Biochemist: The target is a BCR family protein from the Terrabacteria group: MPASYAASKEDLLRRLKKIEGQVKGIQRMVDEEQYCVDVMIQIAAVRAALNKVGTIIFEHHTRGCLKYAMEEGKVDEMVDELIQVMGKFGS

The starting minibinder is: SADYILDKVVEFLVKGFSSGLSFPEAQEAIMKGMINELGLEEKRDYYYRFRRSDDDDEKVEILKDFLRRILKDLARERRRERRRRR

Structural biologist: Every structure and outcome we discuss is a model's prediction, unverified by measurement.

Biochemist: Should the binder edit V10K be considered a gain-of-binding variant?

Structural biologist: No, predicted binding is neutral, so valine stays. In helix 1, it touches target R63. Lysine adds target T62 and L66 and a hydrogen bond to R63's backbone, but binder D7 loses its salt bridge to R63, perhaps cancelling the benefit.

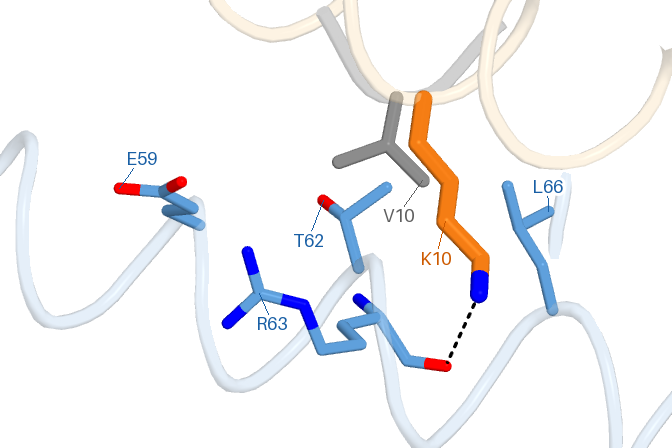
V10K, old side chain gray and new orange, with target E59, T62, R63 and L66 in blue. Each close-up shows one of several predicted models, with close polar atoms joined by dashes; the text counts only contacts that most of the models share.

Biochemist: Does V14T cost us anything in binding?

Structural biologist: No, it gains predicted binding and becomes the baseline. This helix 1 valine rests against target F58 and E59; threonine only grazes those and T55. A hydroxyl may suit the partly polar surroundings, though the contacts don't explain the gain.

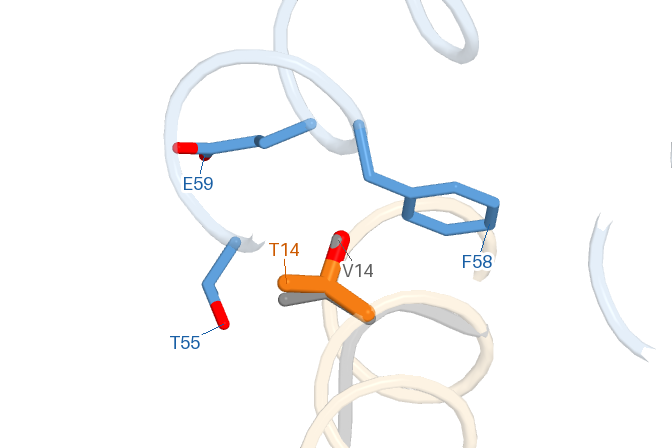
V14T beside target T55, F58 and E59.

Biochemist: Is L21D beneficial, detrimental or neutral?

Structural biologist: Detrimental in the model. The loop leucine brushes target S91, whereas aspartate makes no lasting contact, and binder L71 loses target L66. This spot may tolerate charge poorly.

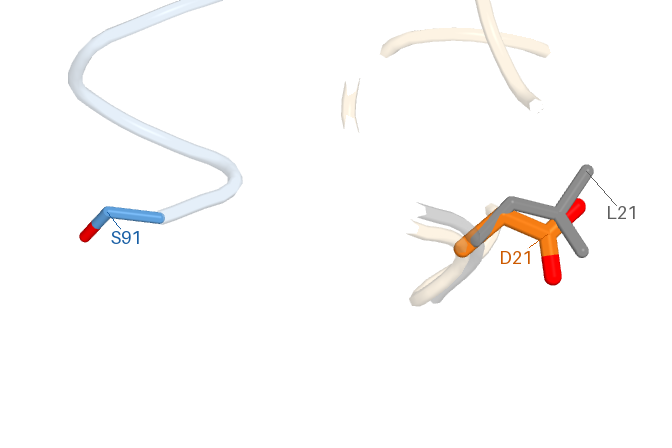
L21D near target S91.

Biochemist: With V60L/K64R, would the binder hold on more firmly?

Structural biologist: No, less firmly, the model predicts. In helix 4, either residue at 60 skims target I83. Arginine keeps lysine's salt bridge to target D80 but not its packing there, while binder I30 and L67 lose target M86 and I83, respectively. Neither edit can be blamed alone.

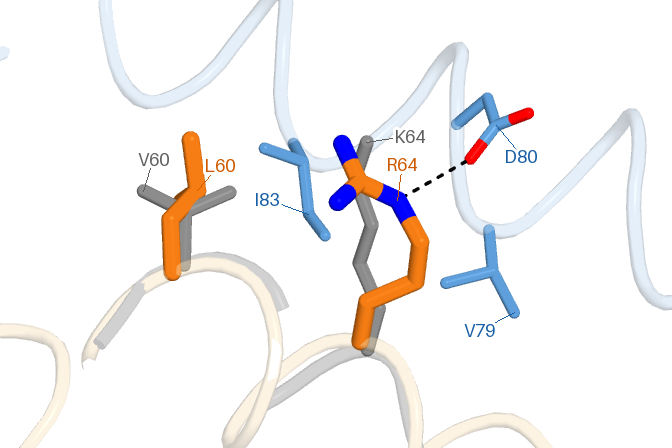
V60L/K64R with target V79, D80 and I83.

Biochemist: Does F17L/G20P count as a gain-of-binding variant?

Structural biologist: No, it loses predicted binding. Binder F17 spans target G54, T55, F58, M86, F89 and G90; leucine misses both glycines. In the loop, proline gives up a faint contact with target S91. Losing the broad aromatic ring may matter, but so may stiffening the loop.

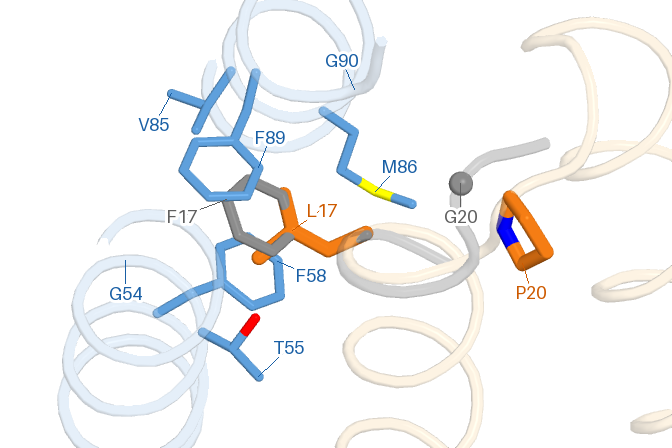
F17L/G20P with target T55, F58, M86 and F89.

Biochemist: Is there a binding cost to V10E/F17P?

Structural biologist: Yes, modelled binding falls. Glutamate forms a salt bridge with target R63 as binder D7 loses its own. Proline keeps target F58, M86 and F89 but drops G54, T55 and G90. It could also strain helix 1, though the two edits' effects aren't separated.

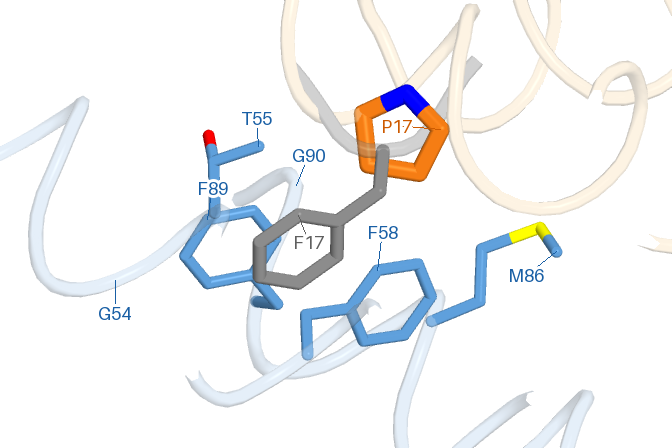
F17P with target T55, F58, M86 and F89.

Biochemist: Choose one label for D3M: beneficial, detrimental or neutral.

Structural biologist: Beneficial, by prediction, and it joins the baseline. The helix 1 aspartate has no stable partner; methionine lightly touches target M70, and binder R68 gains target V75. A nonpolar side chain probably suits that neighbouring methionine better than a charge does.

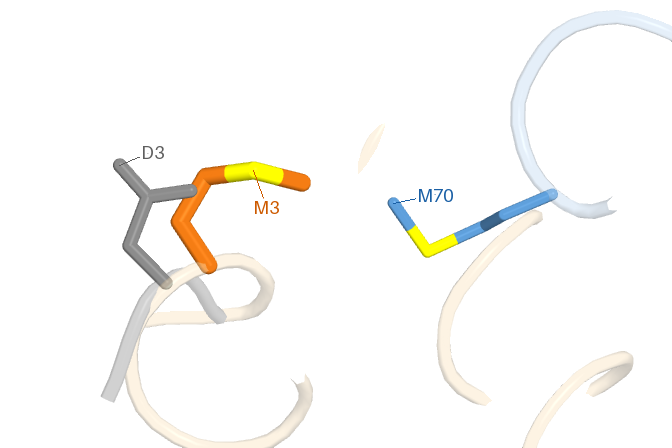
D3M beside target M70.

Biochemist: Would R68K give a firmer hold?

Structural biologist: No, the expected hold is about the same, so arginine stays. Both residues lie in helix 4 against target V75, D76 and V79. Arginine pairs with target D76 and D80, lysine only with D80, suggesting one salt bridge suffices.

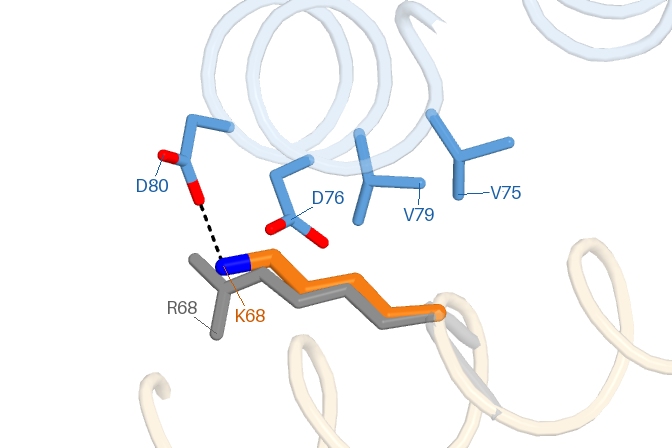
R68K with target V75, D76, V79 and D80.

Biochemist: Should we call F17V a gain-of-binding variant?

Structural biologist: No, computed binding drops. Valine keeps target F58, M86 and F89 but loses T55 and G90, and both binder hydrogen bonds to target S91 disappear. Binder L13 picks up target F58 and M86, apparently too little to replace the ring.

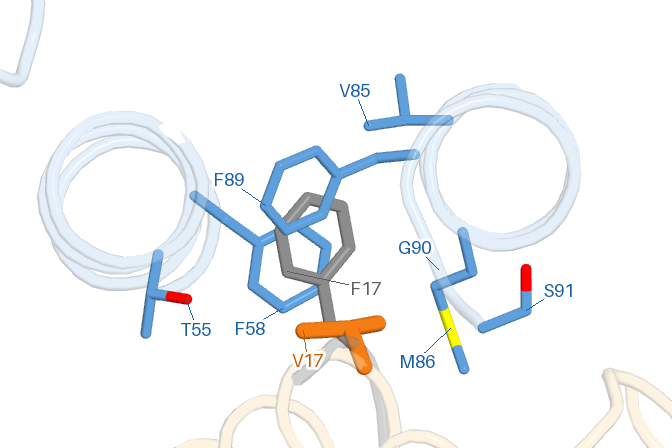
F17V with target T55, F58, M86, F89 and S91.

Biochemist: Does D7E/L71I cost us any binding?

Structural biologist: No, predicted binding improves, and both edits enter the baseline. The longer glutamate in helix 1 keeps the salt bridge to target R63 and adds packing against it. In helix 4, leucine contacts target V75, while isoleucine also reaches L66 and A69. Binder V9 gains target L66, and binder L13 gains target T62 and M86. Broader packing plausibly helps, but the credit can't be divided.

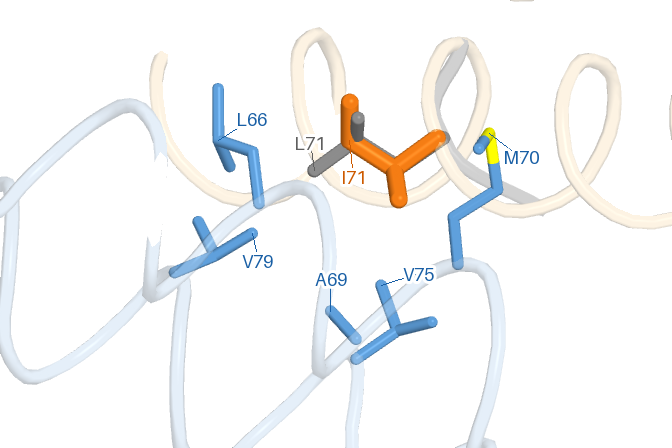
L71I with target L66, A69 and V75.

Biochemist: Which label fits L21F/A75D: beneficial, detrimental or neutral?

Structural biologist: Detrimental, as modelled. Binder position 21 keeps its backbone hydrogen bond to target S91, and 75, in helix 4, still meets target M70. However, binder M3, V10 and R78 lose target K67, T62 and M70, respectively. Charge against methionine may be unfavourable, though phenylalanine could contribute.

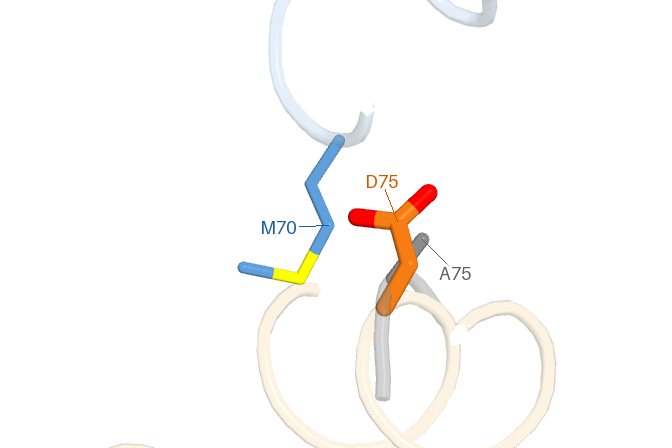
A75D beside target M70.

Biochemist: Would the binder grip more firmly with I30H?

Structural biologist: No, far less firmly in the prediction. This helix 2 isoleucine sits against target M86, while the more polar histidine finds no consistent contact. Binder F17's backbone hydrogen bond to target S91 also goes, as does packing by binder V9 and R78. That hydrophobic contact may help seat the wider interface.

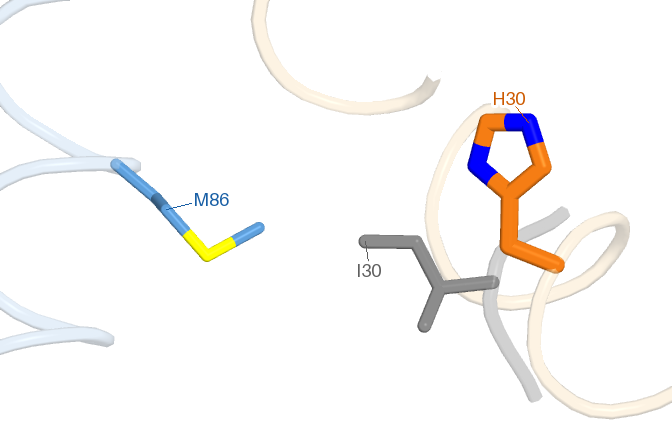
I30H near target M86.

Biochemist: On the present baseline, is R68K a gain-of-binding variant?

Structural biologist: No, predicted binding is again neutral, and it isn't kept. Lysine retains the salt bridge to target D80 but not D76. Binder V9 and K64 lose target L66 and V79, respectively, without evident penalty.

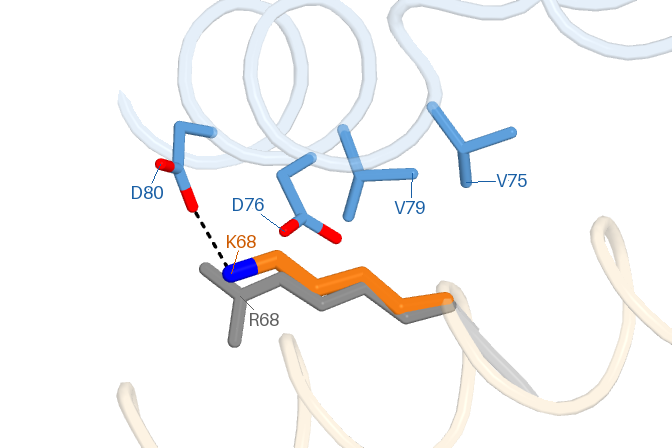
R68K beside target V75, D76, V79 and D80.

Biochemist: Do we give up any binding with S18I?

Structural biologist: Yes, the predicted loss is large. Serine and isoleucine both meet target T55 from helix 1, but binder T14 loses target E59. The bulky branched side chain may crowd this spot, although the contacts hardly explain so large a drop.

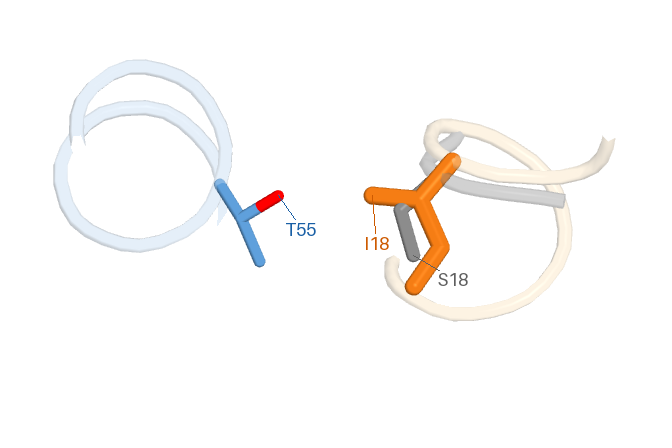
S18I beside target T55.

Biochemist: How would you label F17V on this baseline?

Structural biologist: Detrimental again, by prediction. Valine reaches only target F58 and F89, losing T55, M86, G90 and the backbone bond to S91. Binder I30 also loses target M86. Valine seems too small for this patch.

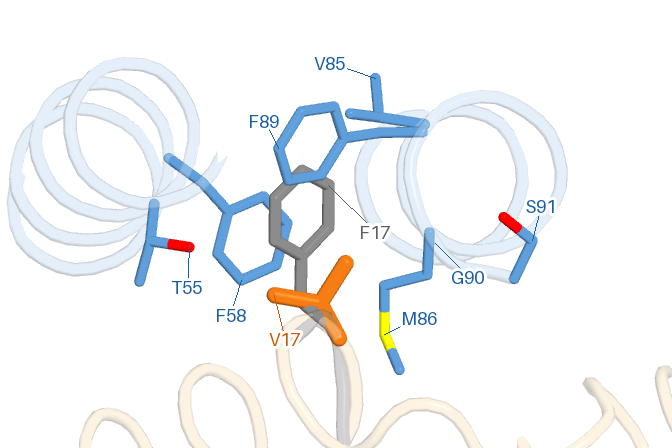
F17V among target T55, F58, M86, F89 and S91.

Biochemist: Would S18G/R68K hold the target more firmly?

Structural biologist: No, about as firmly in the model, so neither edit is kept. Glycine trades serine's packing on target T55 for glancing contacts with N51 and T55, and lysine again forgoes the salt bridge to target D76.

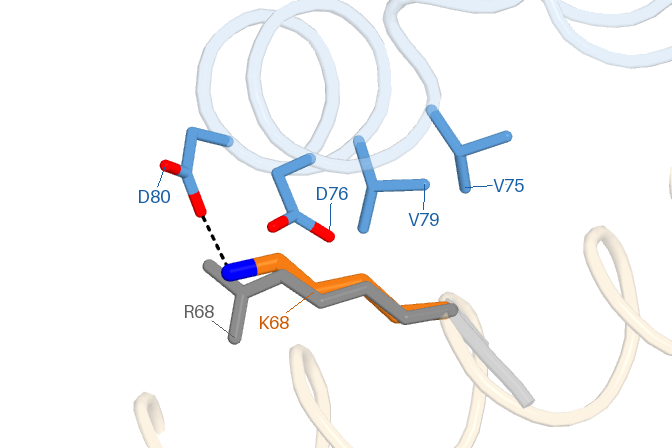
R68K near target V75, D76, V79 and D80.

Biochemist: Should R84A be considered a gain-of-binding variant?

Structural biologist: No, computed binding is neutral, and the baseline stands. Neither residue, near the end of helix 4, steadily engages the target, which probably explains it.

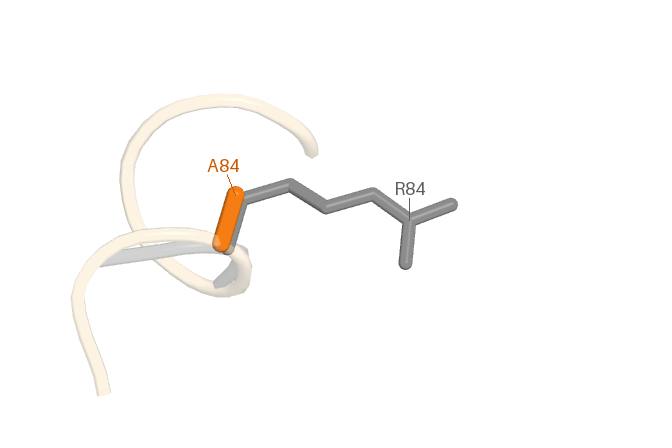
R84A, with no target residue close enough to draw.

Biochemist: Does S18G alone cost us anything?

Structural biologist: No cost; predicted binding holds, though serine stays. Glycine exchanges packing on target T55 for a backbone hydrogen bond to target N51. Alongside the isoleucine result, this suggests that small size matters more than the hydroxyl.

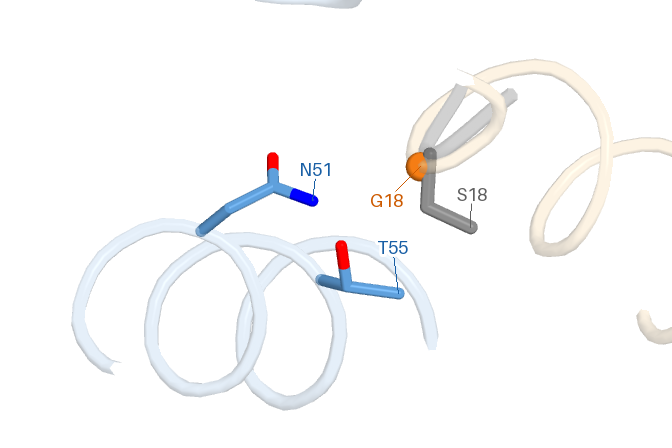
S18G with target N51 and T55.

Biochemist: Is A75G beneficial, detrimental or neutral?

Structural biologist: Neutral in the prediction, so alanine remains. It nestles against target M70, which glycine merely grazes, so its methyl group seems to contribute little.

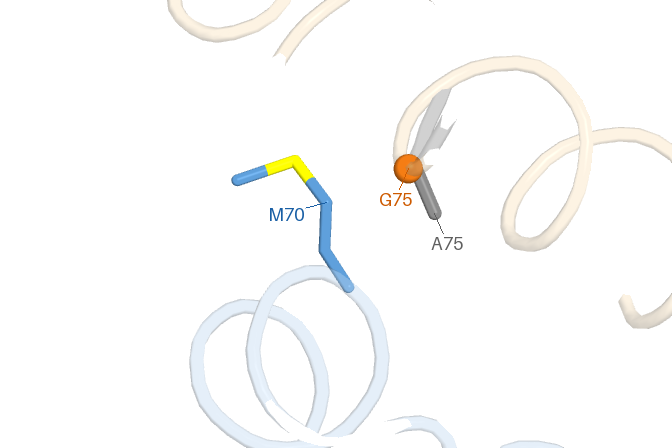
A75G beside target M70.

Biochemist: Which design comes out best?

Structural biologist: The one carrying D3M/D7E/V14T/L71I, predicted to be far better than the start, with a confidently modelled interface: SAMYILEKVVEFLTKGFSSGLSFPEAQEAIMKGMINELGLEEKRDYYYRFRRSDDDDEKVEILKDFLRRIIKDLARERRRERRRRR

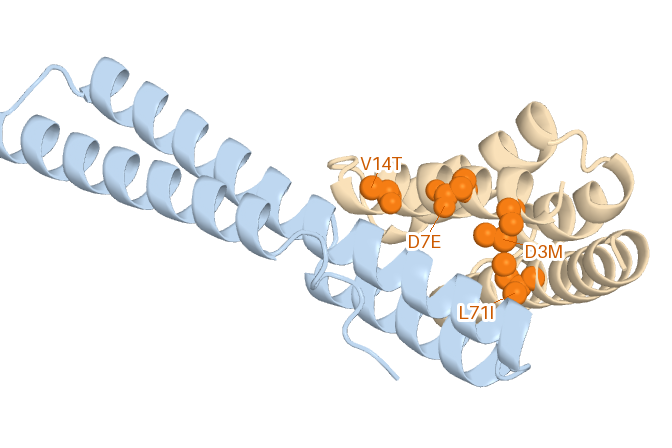
The final complex, target pale blue and binder pale orange, with side chains that differ from the start as orange spheres.

Biochemist: What does this target want from a binder?

Structural biologist: The predictions favour broad hydrophobic coverage. Binder position 17 calls for a large aromatic against target F58, M86 and F89, supported by nonpolar binder F23 and I30 on target M86. Binder L63 and L67 cover target I83, binder I71 meets target L66, A69 and V75, and binder M3 and L6 lie against target K67 and M70.

Around that packing, the favoured design matches charges: binder E7 with target R63, a basic residue at binder 68 with target D80, binder K72 with target D76, and binder R78 and R82 with target E71. The predictions also favour threonine over valine at binder 14, and a small residue at 18.

In the binder, they argue against shrinking 17, a bulky isoleucine at 18, aspartate at 21 and histidine at 30. Judge each new contact across the whole interface, since a local gain can come with a loss elsewhere.